# A nanobody against an Oxalobacter thiol:disulfide interchange protein

Target, thiol:disulfide interchange protein from Oxalobacter: MEKIGLPKELAIKIVKGDGKRVIALFADPNCHYCQQFEKNLEDVNNVTVYVFPYNILSVDSMHLSHAIWCSPDPAKAWENWMLRKERPDAPSAECVFPNDKILELGAELKVRATPTIYFADGSRVEGAIPAQGMEEKFAAIQSA

Starting nanobody, numbered sequentially rather than by an antibody scheme: EVQLVESGGGLVQAGGSLRLSCVASGIGFNLYYMAWYRQPPGNERDWVATIIRDGTVYADSVKGRFTVSRDNAKNTLYLQMNSLEPEDTATYYCWDFARDIWGQGTLVTVSS

Modelled complex:
Amino acid sequence: MEKIGLPKELAIKIVKGDGKRVIALFADPNCHYCQQFEKNLEDVNNVTVYVFPYNILSVDSMHLSHAIWCSPDPAKAWENWMLRKERPDAPSAECVFPNDKILELGAELKVRATPTIYFADGSRVEGAIPAQGMEEKFAAIQSA
Amino acid sequence: EVQLVESGGGLVQAGGSLRLSCVASGIGFNLYYMAWYRQPPGNERDWVATIIRDGTVYADSVKGRFTVSRDNAKNTLYLQMNSLEPEDTATYYCWDFARDIWGQGTLVTVSS
Repeated sequence: MEKIGLPKELAIKIVKGDGKRVIALFADPNCHYCQQFEKNLEDVNNVTVYVFPYNILSVDSMHLSHAIWCSPDPAKAWENWMLRKERPDAPSAECVFPNDKILELGAELKVRATPTIYFADGSRVEGAIPAQGMEEKFAAIQSA
Repeated sequence: EVQLVESGGGLVQAGGSLRLSCVASGIGFNLYYMAWYRQPPGNERDWVATIIRDGTVYADSVKGRFTVSRDNAKNTLYLQMNSLEPEDTATYYCWDFARDIWGQGTLVTVSS
């Protein structure tokens, strides 16, 4: 059963390797630190990332996230934009992106910076934590 | 061994209130990433509310009526349920994300 204790319908799910280690990520697609975090993630395997597109920087962020959300493969579209600035096609008129609900979620969790990363033990990191820092967090959770 | 035990369920009239408890037992347990789910009769288990360290998040259907809180000294998670409606009838479960463990559940029945 796939559970994260958050409204998963508001997230883009990205699975790397066996996906057994889980994080929730609040990120704005135009945030430079979020883009750096995506690069750092290239060196992290065996993780599932629930990306909540948290569009707090610009109207373009919302348009980008909408297009990513509505693409045939949102996980790939997110990675393509964050890593290579490959902008997806405009969304169809029928595809609705839940921007307001994601903003409300972030507000309720008091997310005030991007990237914000939640780990399974409830710890939170604000900023583009390096791959080694990610592995240290995962190790601490596993040993606890 | 880590275990979660829910209690506080029962029969209540619409408009009433109940407070559910989830007591956690086991060495090294903390309540930093915990959730309440509910399973209405004949339906799938639905997310209700989550507490993550300093934040709380609620499903739209319970927002404003339910409050999740925790007492770390007692290793207990609470769900205060107010203005109950018949649609809130379900077995309520607490869940610990880090360990992916559930309690056995407590039944809440809301009559009209």

All structures and binding effects described here are computed predictions, not measurements.

## The CDR1 and CDR2 side chains

What happens when the starting design, the initial baseline, is changed from I to V at position 52 in CDR2?

Result: The mutant is predicted to bind far more weakly. I52 rests against the target's L6, Y118 and G122, whereas with valine the model cannot place the binder reliably. Losing one carbon may leave this hydrophobic space underfilled.

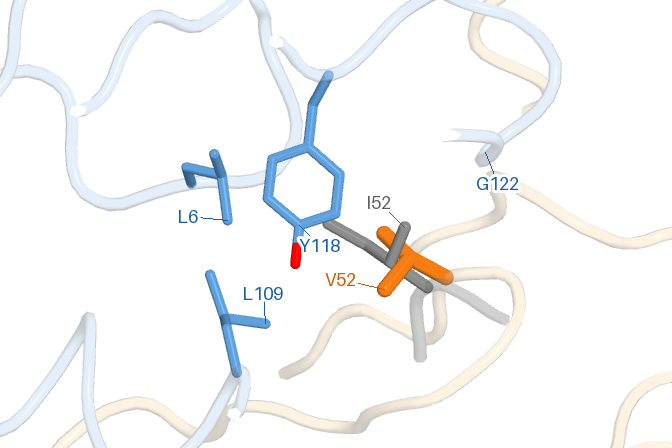
I to V at position 52 near target L6, L109, Y118 and G122, with the old side chain gray, the new one orange and target residues blue. Here and below, any dashes link polar atoms that lie close in one sampled model; the discussion ignores those that don't recur across predictions.

How does Y to F at position 33 in CDR1 fare?

Result: It comes out far behind in the prediction. Y33 hydrogen-bonds to the target backbone at I4 and lies against F119, A120 and G122. Phenylalanine keeps the ring but yields no dependable complex, which suggests that the hydroxyl's bond is an anchor.

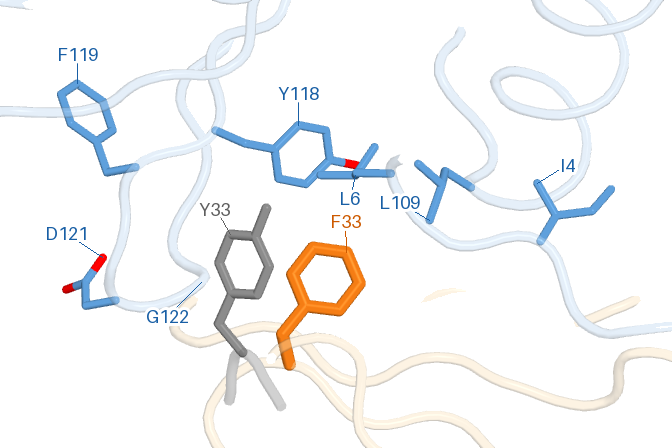
Y to F at position 33, with target residues including I4, F119 and G122.

## CDR3

What is the effect of D to T at position 100?

Result: The predicted effect is negative, and the mutant's placement is uncertain. D100 has no consistent target contact in the baseline, so the contacts do not explain this. Its charge may help near the target's K3.

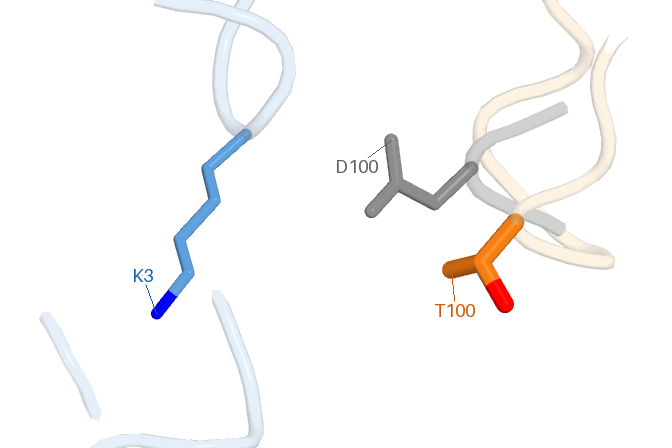
D to T at position 100, with target K3.

What follows from W to N at position 95?

Result: The mutant is much less likely to bind, by the model. W95 lies against the target's K3 and I4, in a loop near the N-terminus. Small, polar asparagine probably cannot replace that broad ring surface, and no reliable arrangement emerges.

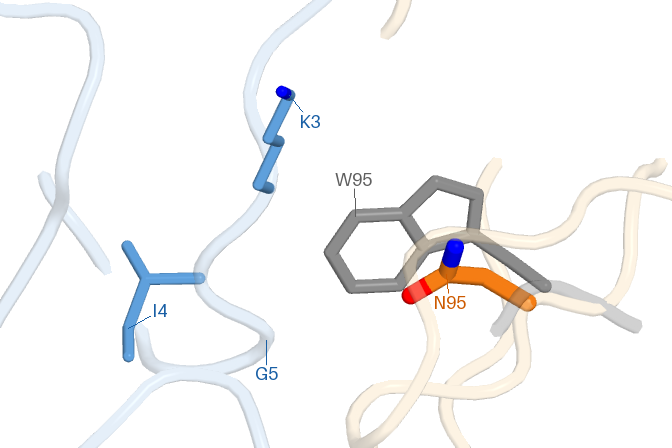
W to N at position 95, with target K3, I4 and G5.

And W to S at position 95?

Result: This substitution is predicted to be very damaging, again without a trustworthy complex. Serine offers even less surface to the target's K3 and I4, consistent with a need for bulk here.

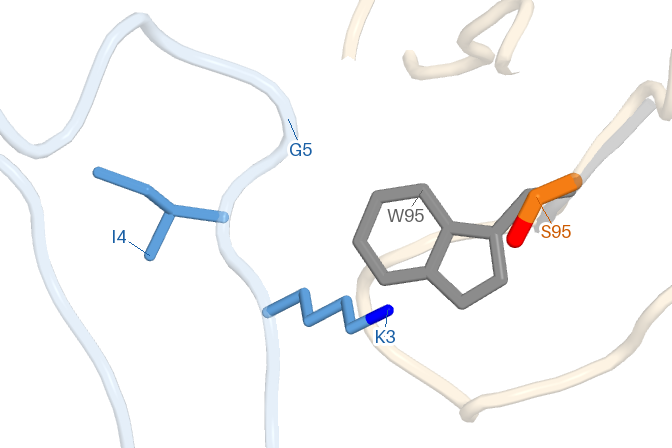
W to S at position 95, with target K3, I4 and G5.

How does the model judge F to M at position 97?

Result: Predicted binding is far weaker. F97 sits against the target's V22 and A120, while the mutant has no well-defined position. Methionine is also hydrophobic, so the flat, rigid shape of the ring may be what counts.

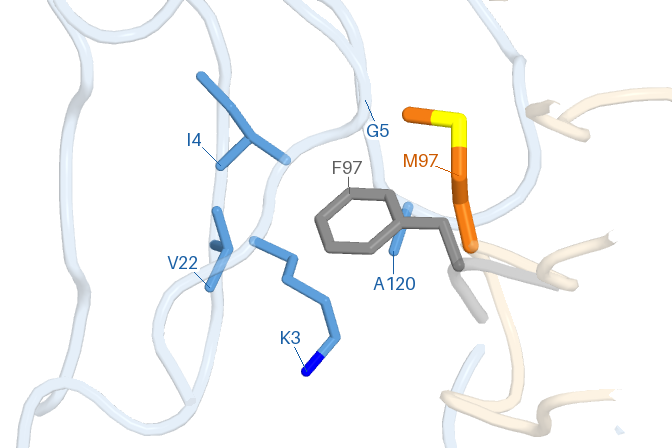
F to M at position 97, overlaid on the earlier pose, with target residues including V22 and A120.

## Loop residues around the rim

What does D to S at position 54 in CDR2 do?

Result: The mutant falls far behind in the prediction and cannot be placed with confidence. D54 hydrogen-bonds to the target's K110 through its own backbone, which serine retains, so that contact alone is no explanation. Aspartate may shape the loop or attract the lysine.

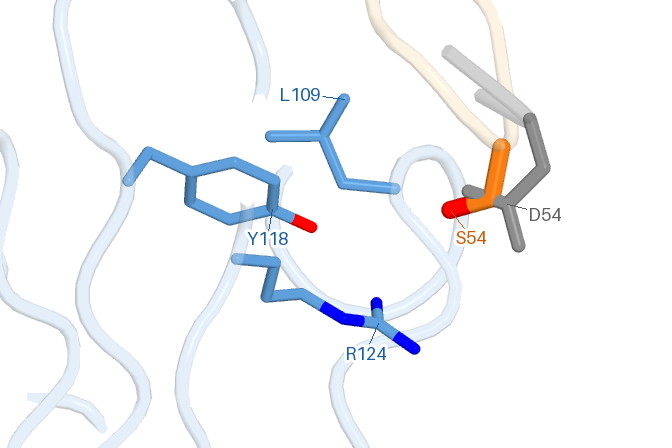
D to S at position 54, overlaid on the earlier pose, with target L109, Y118 and R124.

What comes of Y to R at position 32 in CDR1?

Result: The mutant is predicted to bind more tightly, and it becomes the baseline. Both side chains only graze the target's D121 and G122, though a positive charge may suit the acidic D121.

Elsewhere, the binder's D54 gains a salt bridge to K110, R53 settles against R124 despite their like charges, and I52 loses contact with G122. The benefit may therefore be partly indirect.

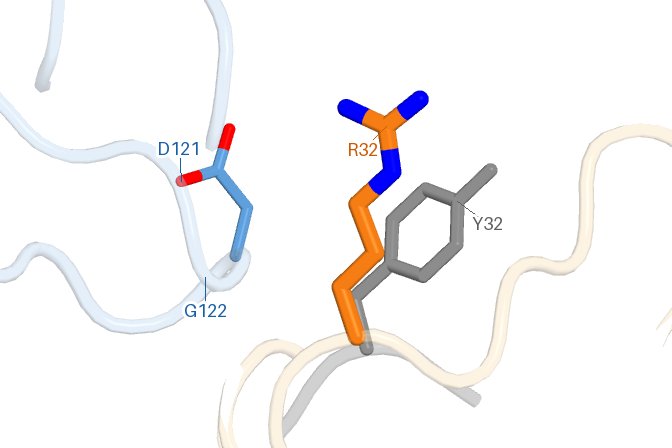
Y to R at position 32, with target D121 and G122.

With R32 in place, how does G to N at position 55 in CDR2 fare?

Result: The predicted effect is positive, so N55 joins the baseline. Glycine only brushes the target's E108 and L109, whereas asparagine rests on L109, at the end of a helix. That added surface plausibly outweighs the contacts lost between binder Y33, I52 and R53 and target F119, L109 and R124, respectively.

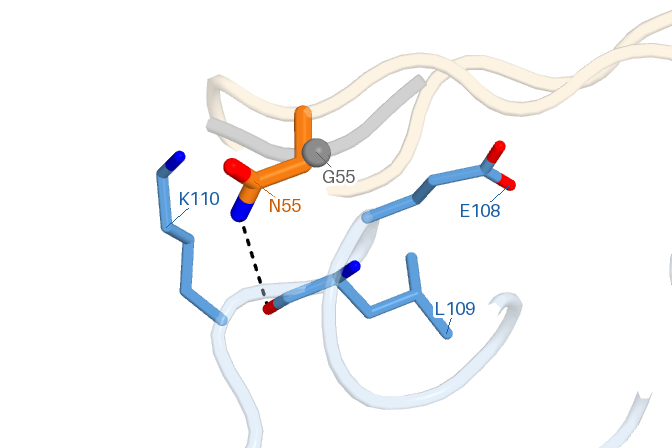
G to N at position 55, with target E108, L109 and K110.

What about R to K at position 99 in CDR3?

Result: The mutant comes out ahead in the prediction, and K99 is carried forward with R32 and N55. Either residue makes only a glancing contact with the target's A144.

Other binder residues change more: D100 forms a salt bridge with K3, A98 meets D121 and R45 meets M1, while Y37 leaves K3. Lysine keeps the charge with a smaller tip, which may let CDR3 settle differently.

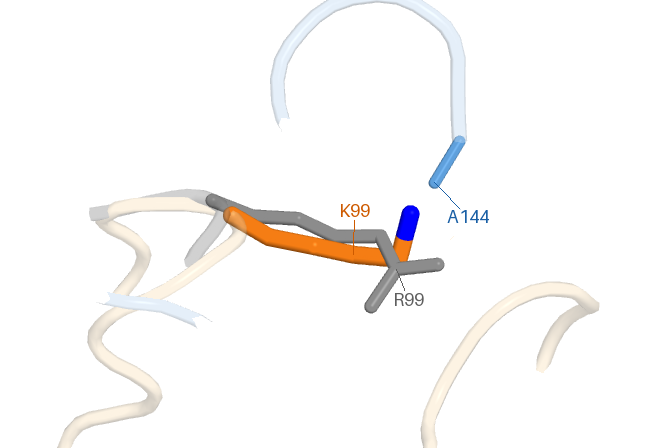
R to K at position 99, with target A144.

## The center of CDR2

What happens with I to Y at position 52?

Result: The substitution is predicted to be severely damaging. In this baseline I52 rests on the target's Y118, and tyrosine leaves the complex poorly defined. Since smaller valine also loses, the site seems to need a close match in size and shape.

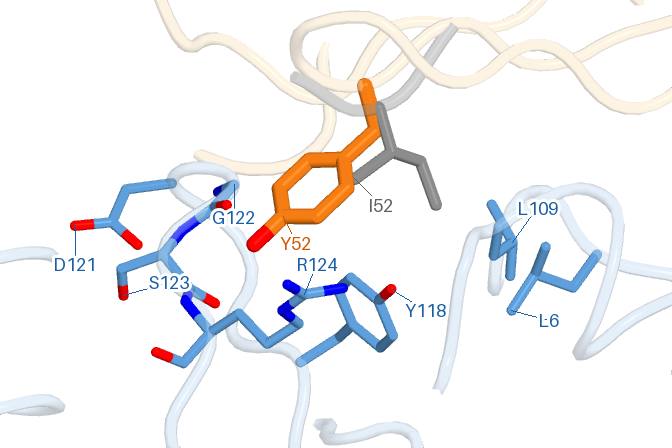
I to Y at position 52, overlaid on the earlier pose, with target residues including L6, Y118 and G122.

How does T to R at position 50 turn out?

Result: By the model, binding becomes far less likely, with no convincing arrangement of the two proteins. T50 sits against the target's G5 and hydrogen-bonds to its backbone. Glycine allows a close approach, probably leaving no room for a long, charged arginine.

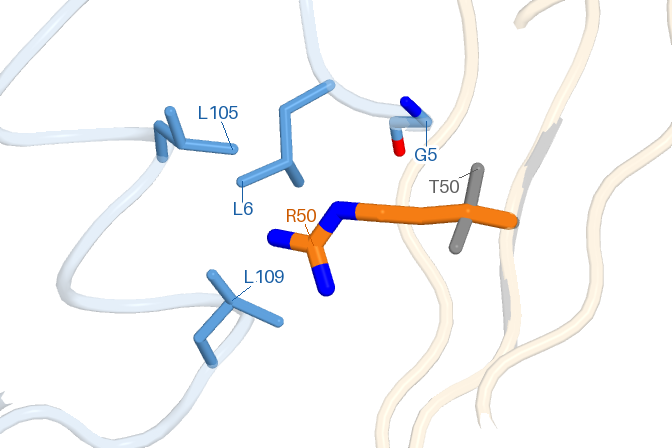
T to R at position 50, overlaid on the earlier pose, with target G5, L6, L105 and L109.

## Facing the target's D121 and G122

What does R to Y at position 32 do now that N55 and K99 are present?

Result: Restoring tyrosine is predicted to weaken binding greatly. Arginine's light touch on the target's D121 and G122 gives way to no consistent contact. Binder Y37 also loses its hydrogen bond to G5, R45 leaves M1 and W47 leaves L6. These distant changes suggest that R32 helps set how the whole nanobody sits.

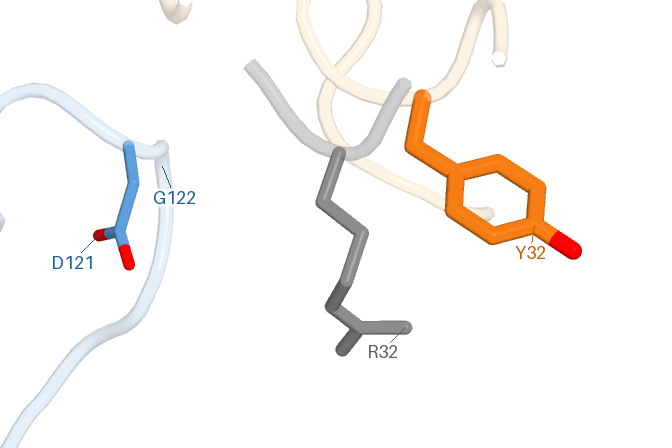
R to Y at position 32, with target D121 and G122.

What is the effect of R to S at position 53 in CDR2?

Result: The mutant comes out behind in the prediction. R53 hydrogen-bonds to the target backbone at G122 and lies against G122 and R124, while serine only skims G122. Those contacts appear to be worth the repulsion between two arginines.

Binder Y33 gains packing with I4 and F119, and Y37 with K3, but R45 and W102 lose M1, and A98 loses D121.

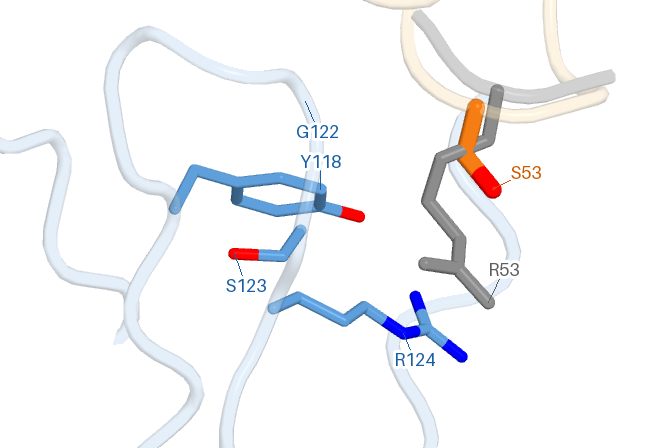
R to S at position 53, with target Y118, G122, S123 and R124.

## CDR3 along the N-terminal loop

How does W to Q at position 95 fare?

Result: The predicted effect is strongly negative, and the binder's position becomes uncertain. Glutamine is longer than asparagine or serine, yet it too seems unable to replace tryptophan's flat surface against the target's K3 and I4.

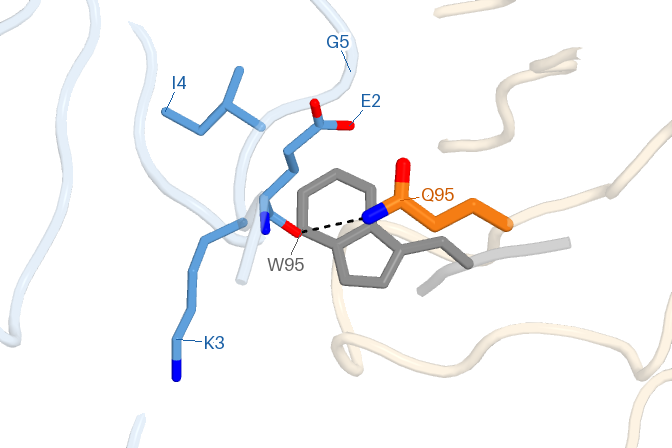
W to Q at position 95, with target E2, K3, I4 and G5.

What follows from F to L at position 97?

Result: The mutant is predicted to bind much more weakly. F97 now touches the target's I4 as well as V22 and A120, and leucine gives no dependable complex. As with methionine, hydrophobicity without the ring appears insufficient.

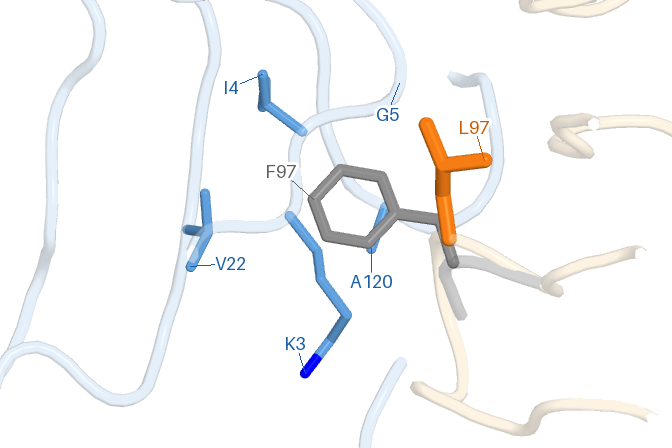
F to L at position 97, overlaid on the earlier pose, with target residues including I4, V22 and A120.

## The resulting design

The best design combines Y to R at position 32, G to N at position 55 and R to K at position 99. It comes out far ahead of the start in the prediction, with a confidently modelled interface.

Its sequence: EVQLVESGGGLVQAGGSLRLSCVASGIGFNLRYMAWYRQPPGNERDWVATIIRDNTVYADSVKGRFTVSRDNAKNTLYLQMNSLEPEDTATYYCWDFAKDIWGQGTLVTVSS

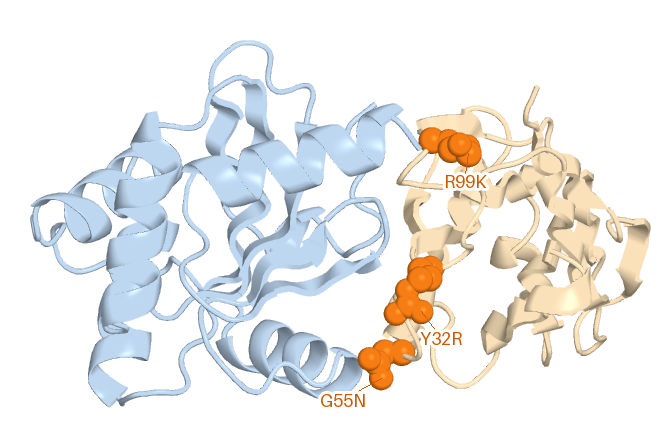
The whole final complex, with the target pale blue, the binder pale orange and side chains that differ from the start as orange spheres.

## What this target wants from a binder

The predictions favor hydrogen bonds to the exposed backbone of the target's N-terminal loop: binder Y33 to I4, and Y37, W47 and T50 to G5. Around these they favor closely fitted nonpolar side chains, with W95 on K3 and I4, F97 on I4, V22 and A120, and I52 on Y118.

At the rim, they favor R32 near the target's D121, R53 on G122, N55 on L109, D100 paired with K3, and lysine over arginine at position 99. Aspartate is preferred to serine at position 54, although it has no steady contact in the final model. Binder D60 pairs with the target's K101, and K63 with E104 and E108, but these salt bridges are untested, as are Y37 and W47.

The predictions argue against removing the hydroxyl at position 33, replacing the rings at 95 and 97, resizing 52, crowding 50 or shortening 53. They also caution against assuming that a lightly contacting residue such as R32 is free to change.